Researcher: The target is a MoaF-related domain-containing protein from Pseudomonadota.

Target sequence: MSNKDFPGLGLRYLADYGEFAFHVDFSADGRTLRWADAKAVDFDAAATTETYSATQIRPGVFWVTWKEADGITVSHAEDFENEKIYAAITIPDQDFITVTGRWIKLN

Starting minibinder: SKEKIKEIRKEYAERFIELAKKHFPNYYFYLYIDDNGAVGYFKADDQGKFEVQIHLIFMPDRVVLISRERKDSKEELKKRLKEFTKAIKKKLR

Predicted starting complex, target first:
């Protein structure tokens, strides 16, 4: 099933964790997202494209997951209603990051 | 102190640049630095897409290093990236 009911379709969000931040841009067709470090001035040049899955937990709150080719895994709880994000990020052989932050629509 | 923390971060950024030039000598690289960390973008062609991204993140309790290459990168580039990240981690300890 596609991610067609996902409220982020065709929109770009800021995942702001304080110590670091990313821009996340969801394709309108619901199949892919692109993300880049918020410090990058050229999003299109810096962005990585990933295929993701989104599951509604409750109205306005989505569990969004993906796996990158380098083995990084990302699990988001994206709360569109309260503008909150909860993330678990596994970086193979390096780190496991559990962070919370703000989930702000950029456009 | 905040001044001492800034000095330590500057040293890390300088070592990042030094090691980047050593491990990626023919690459164009772009380094973005602020109080929270640095991200380096590397490409073999100044008109192409970035082939390698390296993030240095200053967390309150540790420094996190995230290294990434293109999905279709050659094994040589993957090996070079592993050596670079190992070298940075030694300096961060």
């Amino acid at each position: 099933m596609s991610n067609k009911d996902f409220p982020g379709l065709g929109l770009r969000y800021l995942a702001d964790y304080g110590e670091f931040a990313f821009h996340v841009d969801f394709s309108a067709d619901g199949r892919t997202l692109r993300w880049a470090d918020a410090k990058a001035v050229d999003f299109d040049a810096a962005a990585t494209t990933e295929t993701y899955s989104a599951t509604q937990i409750r109205p306005g709150v989505f569990w969004v997951t993906w796996k990158e080719a380098d083995g990084i895994t990302v699990s988001h709880a994206e709360d569109f209603e309260n503008e909150k994000i909860y993330a678990a990020i596994t970086i193979p052989d390096q780190d496991f990051i559990t962070v919370t932050g703000r989930w702000i629509k950029l456009n | 102190s905040k001044e001492k923390i800034k000095e330590i971060r500057k040293e890390y950024a300088e070592r990042f640049i030094e090691l980047a030039k050593k491990h990626f000598p023919n690459y164009y690289f772009y380094l973005y630095i602020d109080d929270n960390g640095a991200v380096g973008y590397f490409k073999a062609d100044d008109q192409g897409k970035f082939e390698v991204q390296i993030h240095l993140i200053f967390m309150p309790d540790r420094v996190v290093l995230i290294s990434r290459e293109r999905k279709d990168s050659k094994e040589e580039l993957k090996k070079r990236l592993k050596e670079f990240t190992k070298a940075i981690k030694k300096k961060l300890r």

Modeller: All structures and binding outcomes here are computed predictions, not measurements.

Researcher: In the binder, Gly37 grazes target Lys39, and Lys89 rests against target Gln94. What does G37S/K89R do?

Modeller: It gives a better predicted binder, and both mutations carry forward. Ser37 hydrogen-bonds to target Lys39, and Arg89 to target Gln94. Binder Tyr41 also gains contact with target Asp37, while contacts with target Val41 and Gly18 are lost. The added hydroxyl and guanidinium groups probably suit their polar neighbours, though neither can be credited alone.

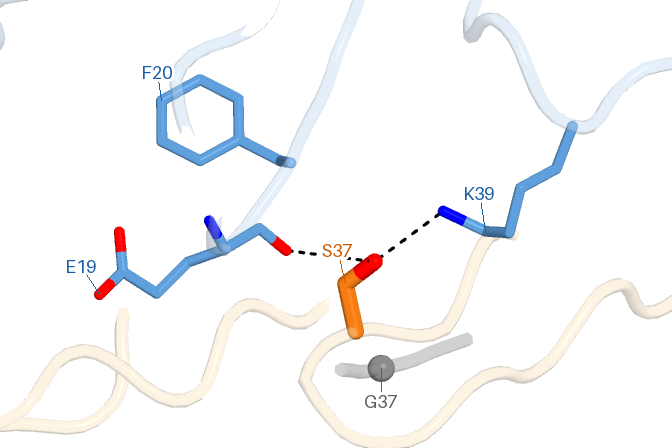
G37S beside target Glu19, Phe20 and Lys39, with the old residue gray, the new orange and the target's blue. Here and below, any dashes link polar atoms that lie close in one sampled model; a bond that most other predictions lack is treated as absent in the text.

Researcher: What about D34P/F50A/V64F/R89L? In that order, the old residues touch target Lys39; Ala45 and Ala46; Asp95 and Ile97; and Gln94.

Modeller: This is a much poorer predicted binder than the best design so far, with no reliable placement on the target. Proline may disrupt the first strand, phenylalanine may crowd position 64, and leucine cannot supply arginine's side-chain hydrogen bond.

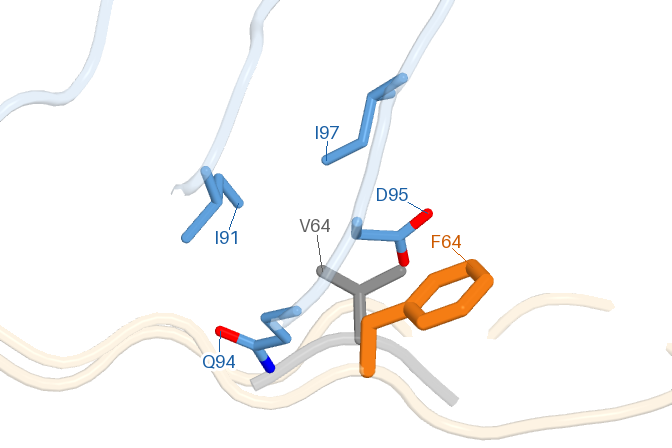
V64F laid onto the earlier design's pose, near target Ile91, Gln94, Asp95 and Ile97.

Researcher: And P60R/L65K? Binder Pro60 sits in a loop against target Glu19, while Leu65 brushes target Gln94.

Modeller: The variant is a far poorer predicted binder, and its position is uncertain. Arginine looks complementary to glutamate, but losing proline may loosen the loop, and lysine may unsettle the fourth strand's hydrophobic packing.

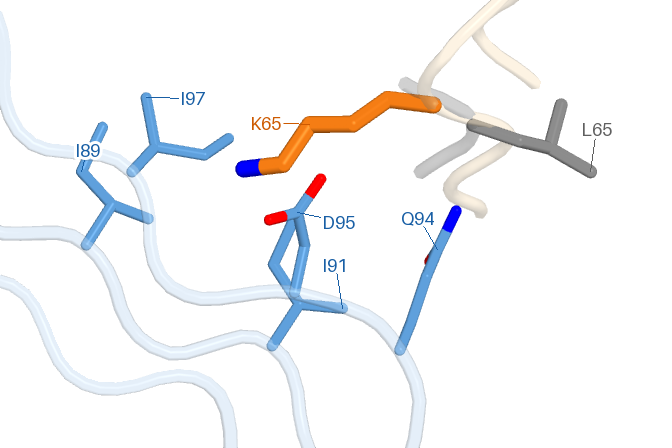
L65K laid onto the earlier design's pose, near target Ile91, Gln94 and Ile97.

Researcher: How does Y32F/D34N/Y41K/F58Y fare? Binder Tyr32 and Asp34 contact target Lys39, Tyr41 touches target Ala46 and hydrogen-bonds to target Asp37's backbone, and Phe58 skims target Glu19.

Modeller: It is a much poorer predicted binder, without a dependable bound structure. The most drastic swap is Y41K, which removes both ring and hydroxyl, but the milder mutations could matter too.

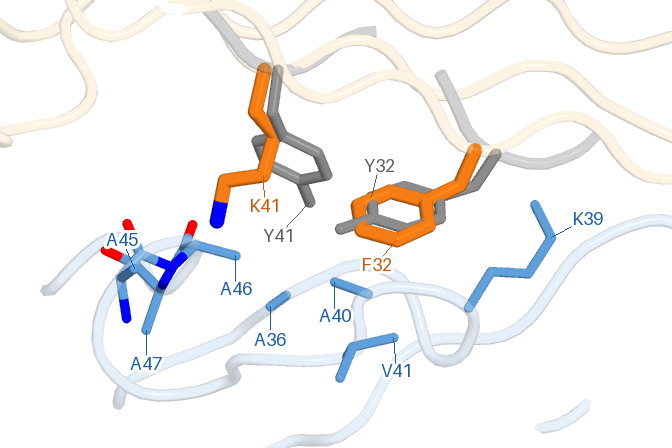
Y41K and Y32F laid onto the earlier design's pose, near target Lys39, Ala40, Val41 and Ala46.

Researcher: What does F58M do alone, given that binder Phe58 hardly reaches target Glu19?

Modeller: That single mutation makes a far poorer predicted binder that cannot be placed with confidence. So faint a contact doesn't explain the loss. The ring may instead support the binder's own fold around the third strand.

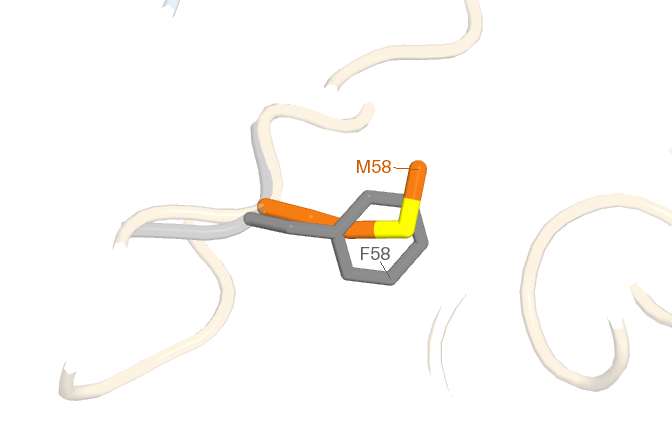
F58M, with no target residue close enough to draw.

Researcher: Consider D34E/V39T/F58W/L65V. Binder Asp34 meets target Lys39 and Val39 meets target Asp37, while binder Phe58 and Leu65 make only glancing contact.

Modeller: The result is a much poorer predicted binder with no clear docking position. Each swap looks modest, but Phe58 is replaced again, and a larger ring may not fit its space.

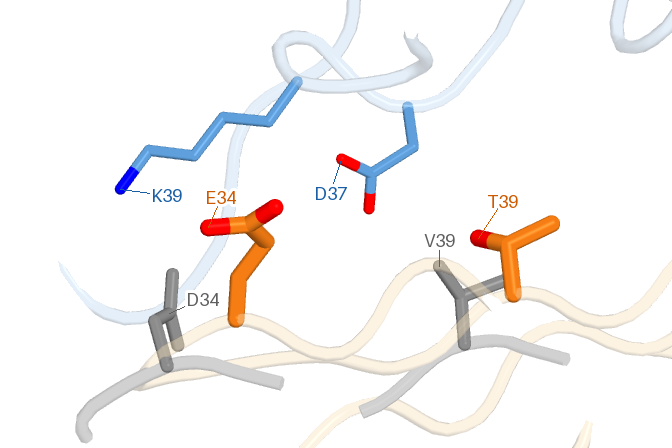
D34E and V39T beside target Asp37 and Lys39.

Researcher: What happens with H55W/L65Q? Binder His55 lies against target Asp37, and Leu65 just reaches target Gln94.

Modeller: It yields a far poorer predicted binder whose contacts are unresolved. Tryptophan may be too bulky here, or position 65 may need a hydrophobic side chain.

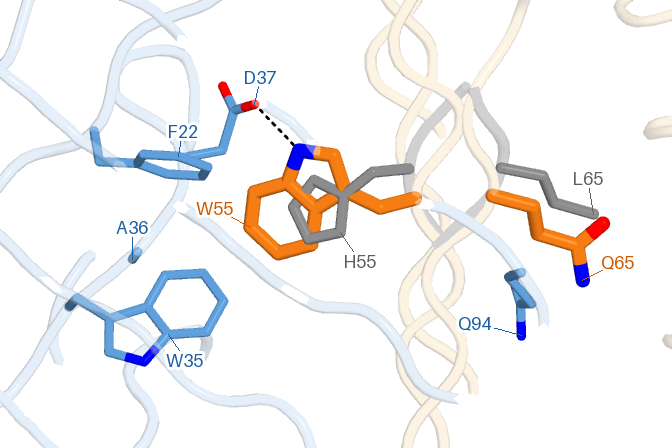
H55W and L65Q with target Phe22, Trp35, Asp37 and Gln94.

Researcher: And F50S/H55Q/M59F/E69W? Binder Phe50 touches target Ala45 and Ala46, His55 target Asp37, and Met59 target Glu19 and Phe20. Binder Glu69 has no lasting contact.

Modeller: This is a better predicted binder and becomes the best design so far. Phe59 keeps methionine's partners and adds target Ile97 and Val99. Gln55 hydrogen-bonds to target Asp37 and touches target Phe22. Trp69 lies against target Asp70 and hydrogen-bonds to it through its own backbone, while Ser50 retains a backbone hydrogen bond with target Ala45. Fuller coverage of the hydrophobic patch and new polar bonds plausibly both help, but no mutation is isolated.

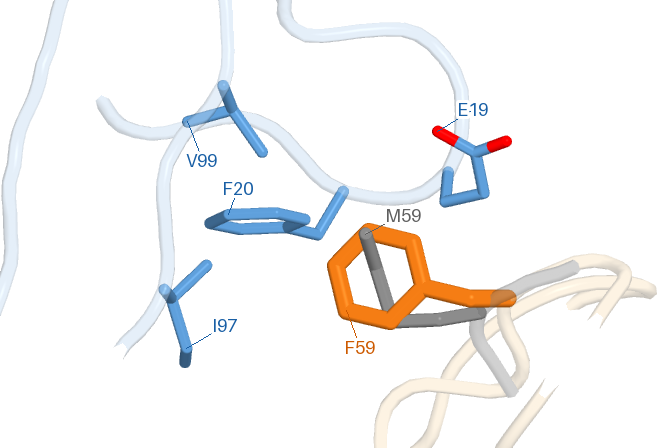
M59F among target Glu19, Phe20, Ile97 and Val99.

Researcher: From there, what about N36K/F59L/W69F/R70K? Binder Phe59 and Trp69 make those contacts, Asn36 touches target Glu19, and Arg70 hydrogen-bonds to target Ala47's backbone.

Modeller: A much poorer predicted binder results, with no trustworthy placement. Smaller side chains at 59 and 69 may cover less surface, and lysine may not reproduce arginine's hydrogen bond.

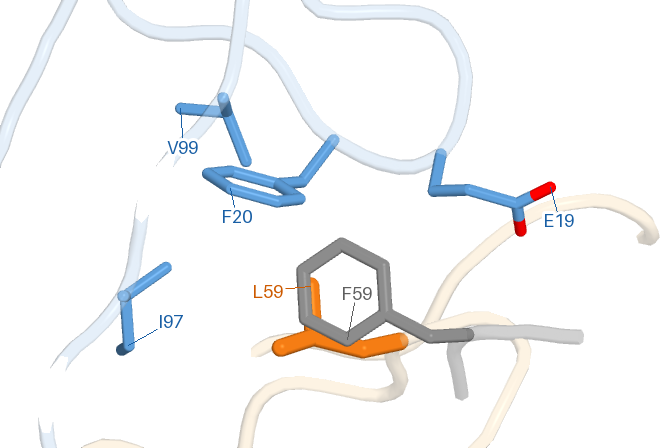
F59L among target Glu19, Phe20, Ile97 and Val99.

Researcher: How about Y30D/F58M? Binder Tyr30, in the first strand, has no regular target partner, and Phe58 still grazes target Glu19.

Modeller: It is a far poorer predicted binder. Neither position changes its target contacts, but binder Ser37 loses a hydrogen bond to target Glu19's backbone. F58M is the likelier cause, since it was damaging alone.

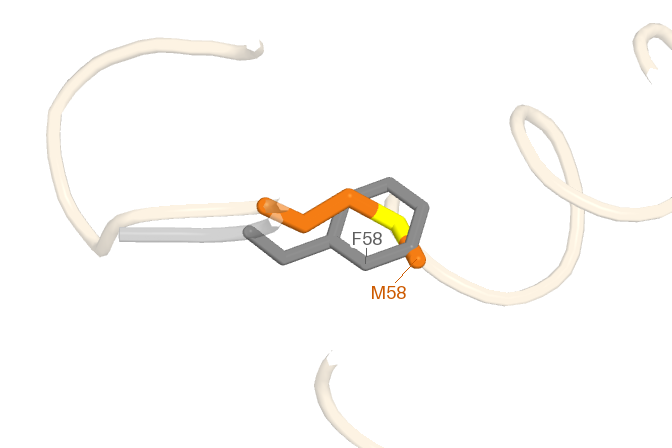
F58M, with no target residue within drawing range.

Researcher: What does Y32E/Y41Q/K49R/I57M do? Binder Tyr32 spans target Lys39 to Val41, Tyr41 contacts target Asp37 and Ala46, Lys49 brushes target Asp44 and Ala45, and Ile57 meets target Phe20.

Modeller: It makes a much poorer predicted binder, and the bound arrangement is unclear. Losing both tyrosines probably removes broad packing surfaces, though the flexible methionine could contribute.

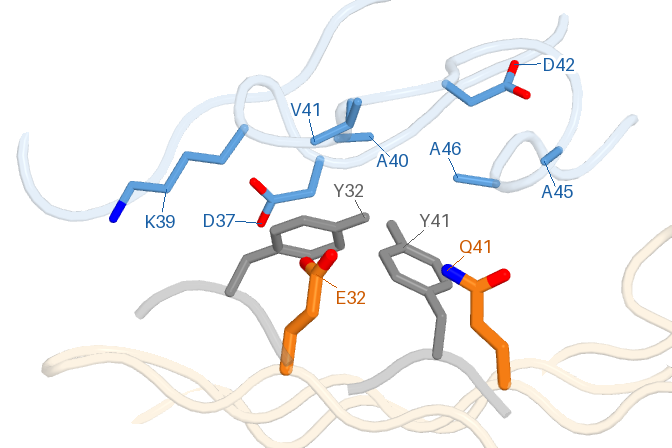
Y41Q and Y32E near target Asp37, Lys39, Val41 and Ala46.

Researcher: And V52A/Q55L/F59L/R70K? Binder Val52 has no persistent target contact, Gln55 and Arg70 hydrogen-bond to target Asp37 and Ala47, and Phe59 covers the hydrophobic patch.

Modeller: This variant is a far poorer predicted binder, lacking a reliable docked position. Leucine cannot make glutamine's hydrogen bond. F59L and R70K are again suspects, but their effects remain entangled.

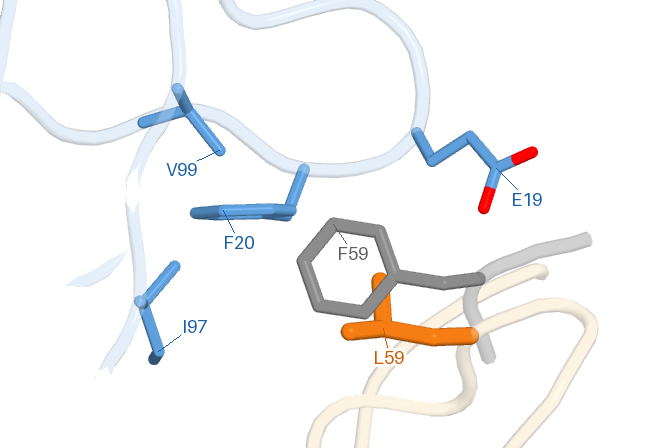
F59L beside target Glu19, Phe20, Ile97 and Val99.

Researcher: What of G48S/F58Y? Binder Gly48 and Phe58 only skim target Ala45 and Glu19, respectively.

Modeller: The pair gives a much poorer predicted binder. Both light contacts persist, so they offer no explanation. The loop may need glycine's flexibility, or position 58 may not accommodate a hydroxyl.

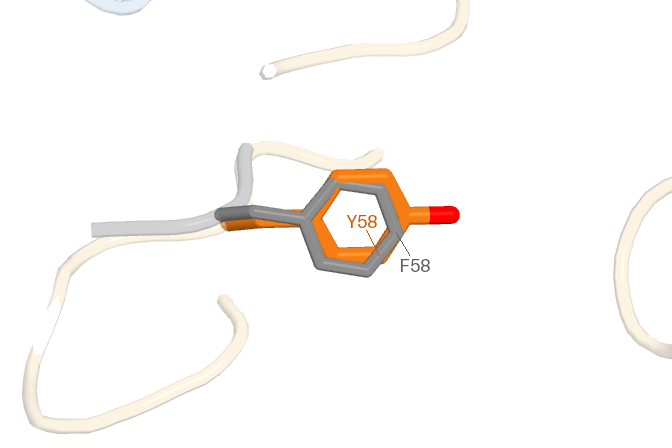
F58Y, with no target residue near enough to show.

Researcher: What does R80T do? Binder Arg80 sits in the second helix without a stable target contact.

Modeller: It produces a far poorer predicted binder. The binder shifts: its Arg68 gains a hydrogen bond to target Thr48 and its Trp69 meets target Ala69, but its Asn36 and Ser37 lose target Glu19, and Ser37 also loses target Lys39. Arg80 may support the binding geometry indirectly.

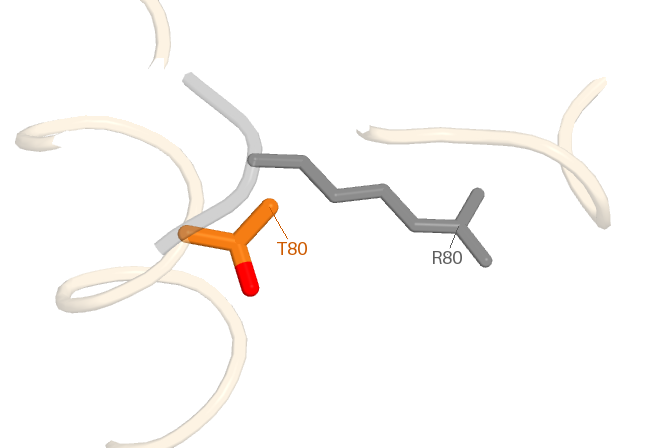
R80T, with no target residue close enough to draw.

Researcher: And N36G/Y41H? Binder Asn36 touches target Glu19, while Tyr41 contacts target Ala46 and hydrogen-bonds to target Asp37's backbone.

Modeller: That is a much poorer predicted binder, with its placement in doubt. Histidine may be too short to replace tyrosine's hydrogen bond, and glycine may slacken the loop.

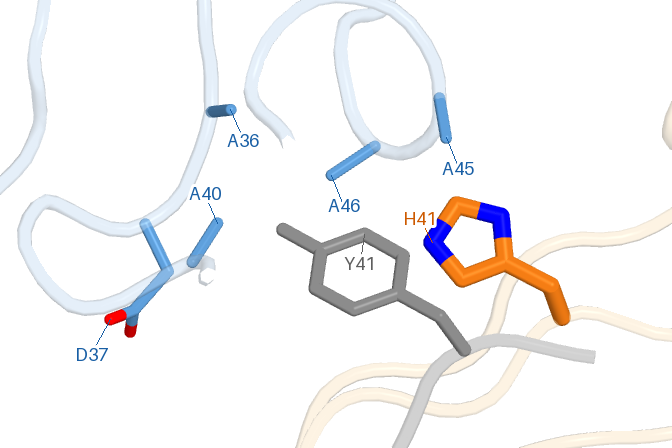
Y41H near target Asp37, Ala40, Ala45 and Ala46.

Researcher: How does Q55G/R70E fare? Binder Gln55 contacts target Phe22 and Asp37, and Arg70 hydrogen-bonds to target Ala47's backbone.

Modeller: It is a far poorer predicted binder, and no convincing complex emerges. Glycine removes a side chain and tends to weaken strands, while glutamate may be repelled by this acidic target surface.

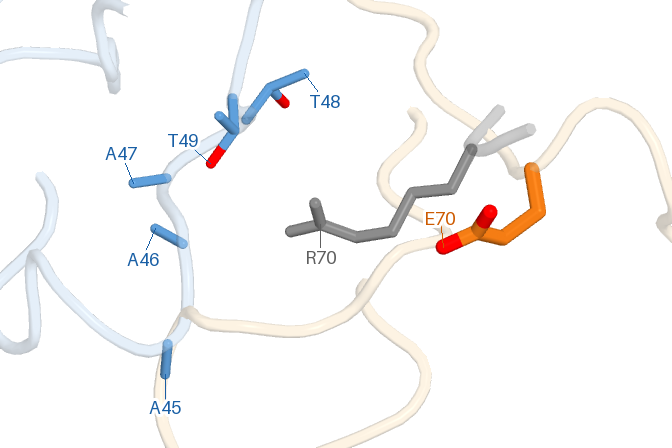
R70E laid onto the earlier design's pose, near target Ala46, Ala47 and Thr48.

Researcher: What about Y30D alone, where binder Tyr30 has no regular target partner?

Modeller: It is a better predicted binder and is kept. Asp30 has no lasting target contact either, but binder Tyr32 gains a hydrogen bond to target Val41's backbone, while binder Gln53 loses contact with target Trp35. The benefit seems indirect, perhaps a small adjustment of the first strand. This also points to F58M as the problem in Y30D/F58M.

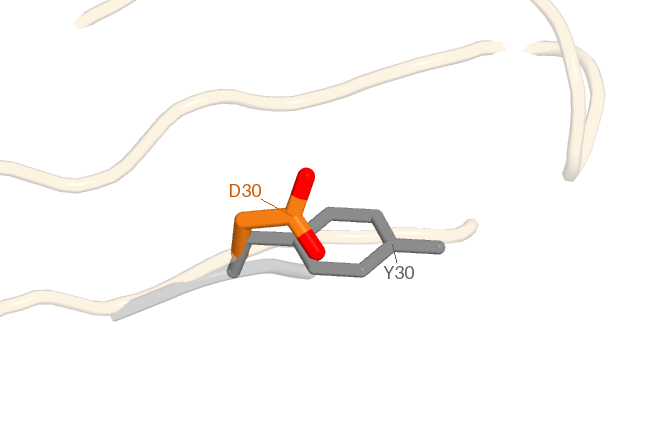
Y30D, with no target residue near enough to show.

Researcher: Which design is best overall?

Modeller: The one carrying Y30D/G37S/F50S/H55Q/M59F/E69W/K89R. It is a far better predicted binder than the start, with a confidently modelled interface.

Final sequence: SKEKIKEIRKEYAERFIELAKKHFPNYYFDLYIDDNSAVGYFKADDQGKSEVQIQLIFFPDRVVLISRWRKDSKEELKKRLKEFTKAIRKKLR

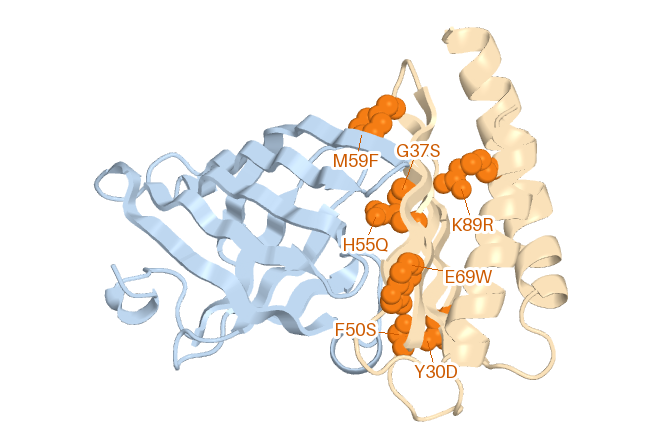
The final complex, with the target pale blue, the binder pale orange and side chains that differ from the start as orange spheres.

Researcher: What does this target want from a binder?

Modeller: The predictions favor a sheet with hydrophobic side chains at binder positions 57, 59, 64 and 66, covering target Phe20, Ile91, Ile97 and Val99, with phenylalanine at 59. They also favor tyrosines at 32 and 41, which combine packing with hydrogen bonds to the target's backbone.

Around these, the favored design matches polar groups. Binder Arg62 and Arg68 form salt bridges with target Asp95 and Glu68, though neither arginine was varied. Binder Ser37, Trp69 and Arg89 hydrogen-bond to target Lys39, Asp70 and Gln94, and binder Gln55 rests on target Phe22.

The predictions argue against replacing binder Phe58 or Arg80, where single mutations are costly despite little or no target contact. Variants replacing binder Asp34, Tyr41, Leu65 or Arg70 are also consistently poorer predicted binders, so these are best left in place, although that evidence comes only from combined mutations.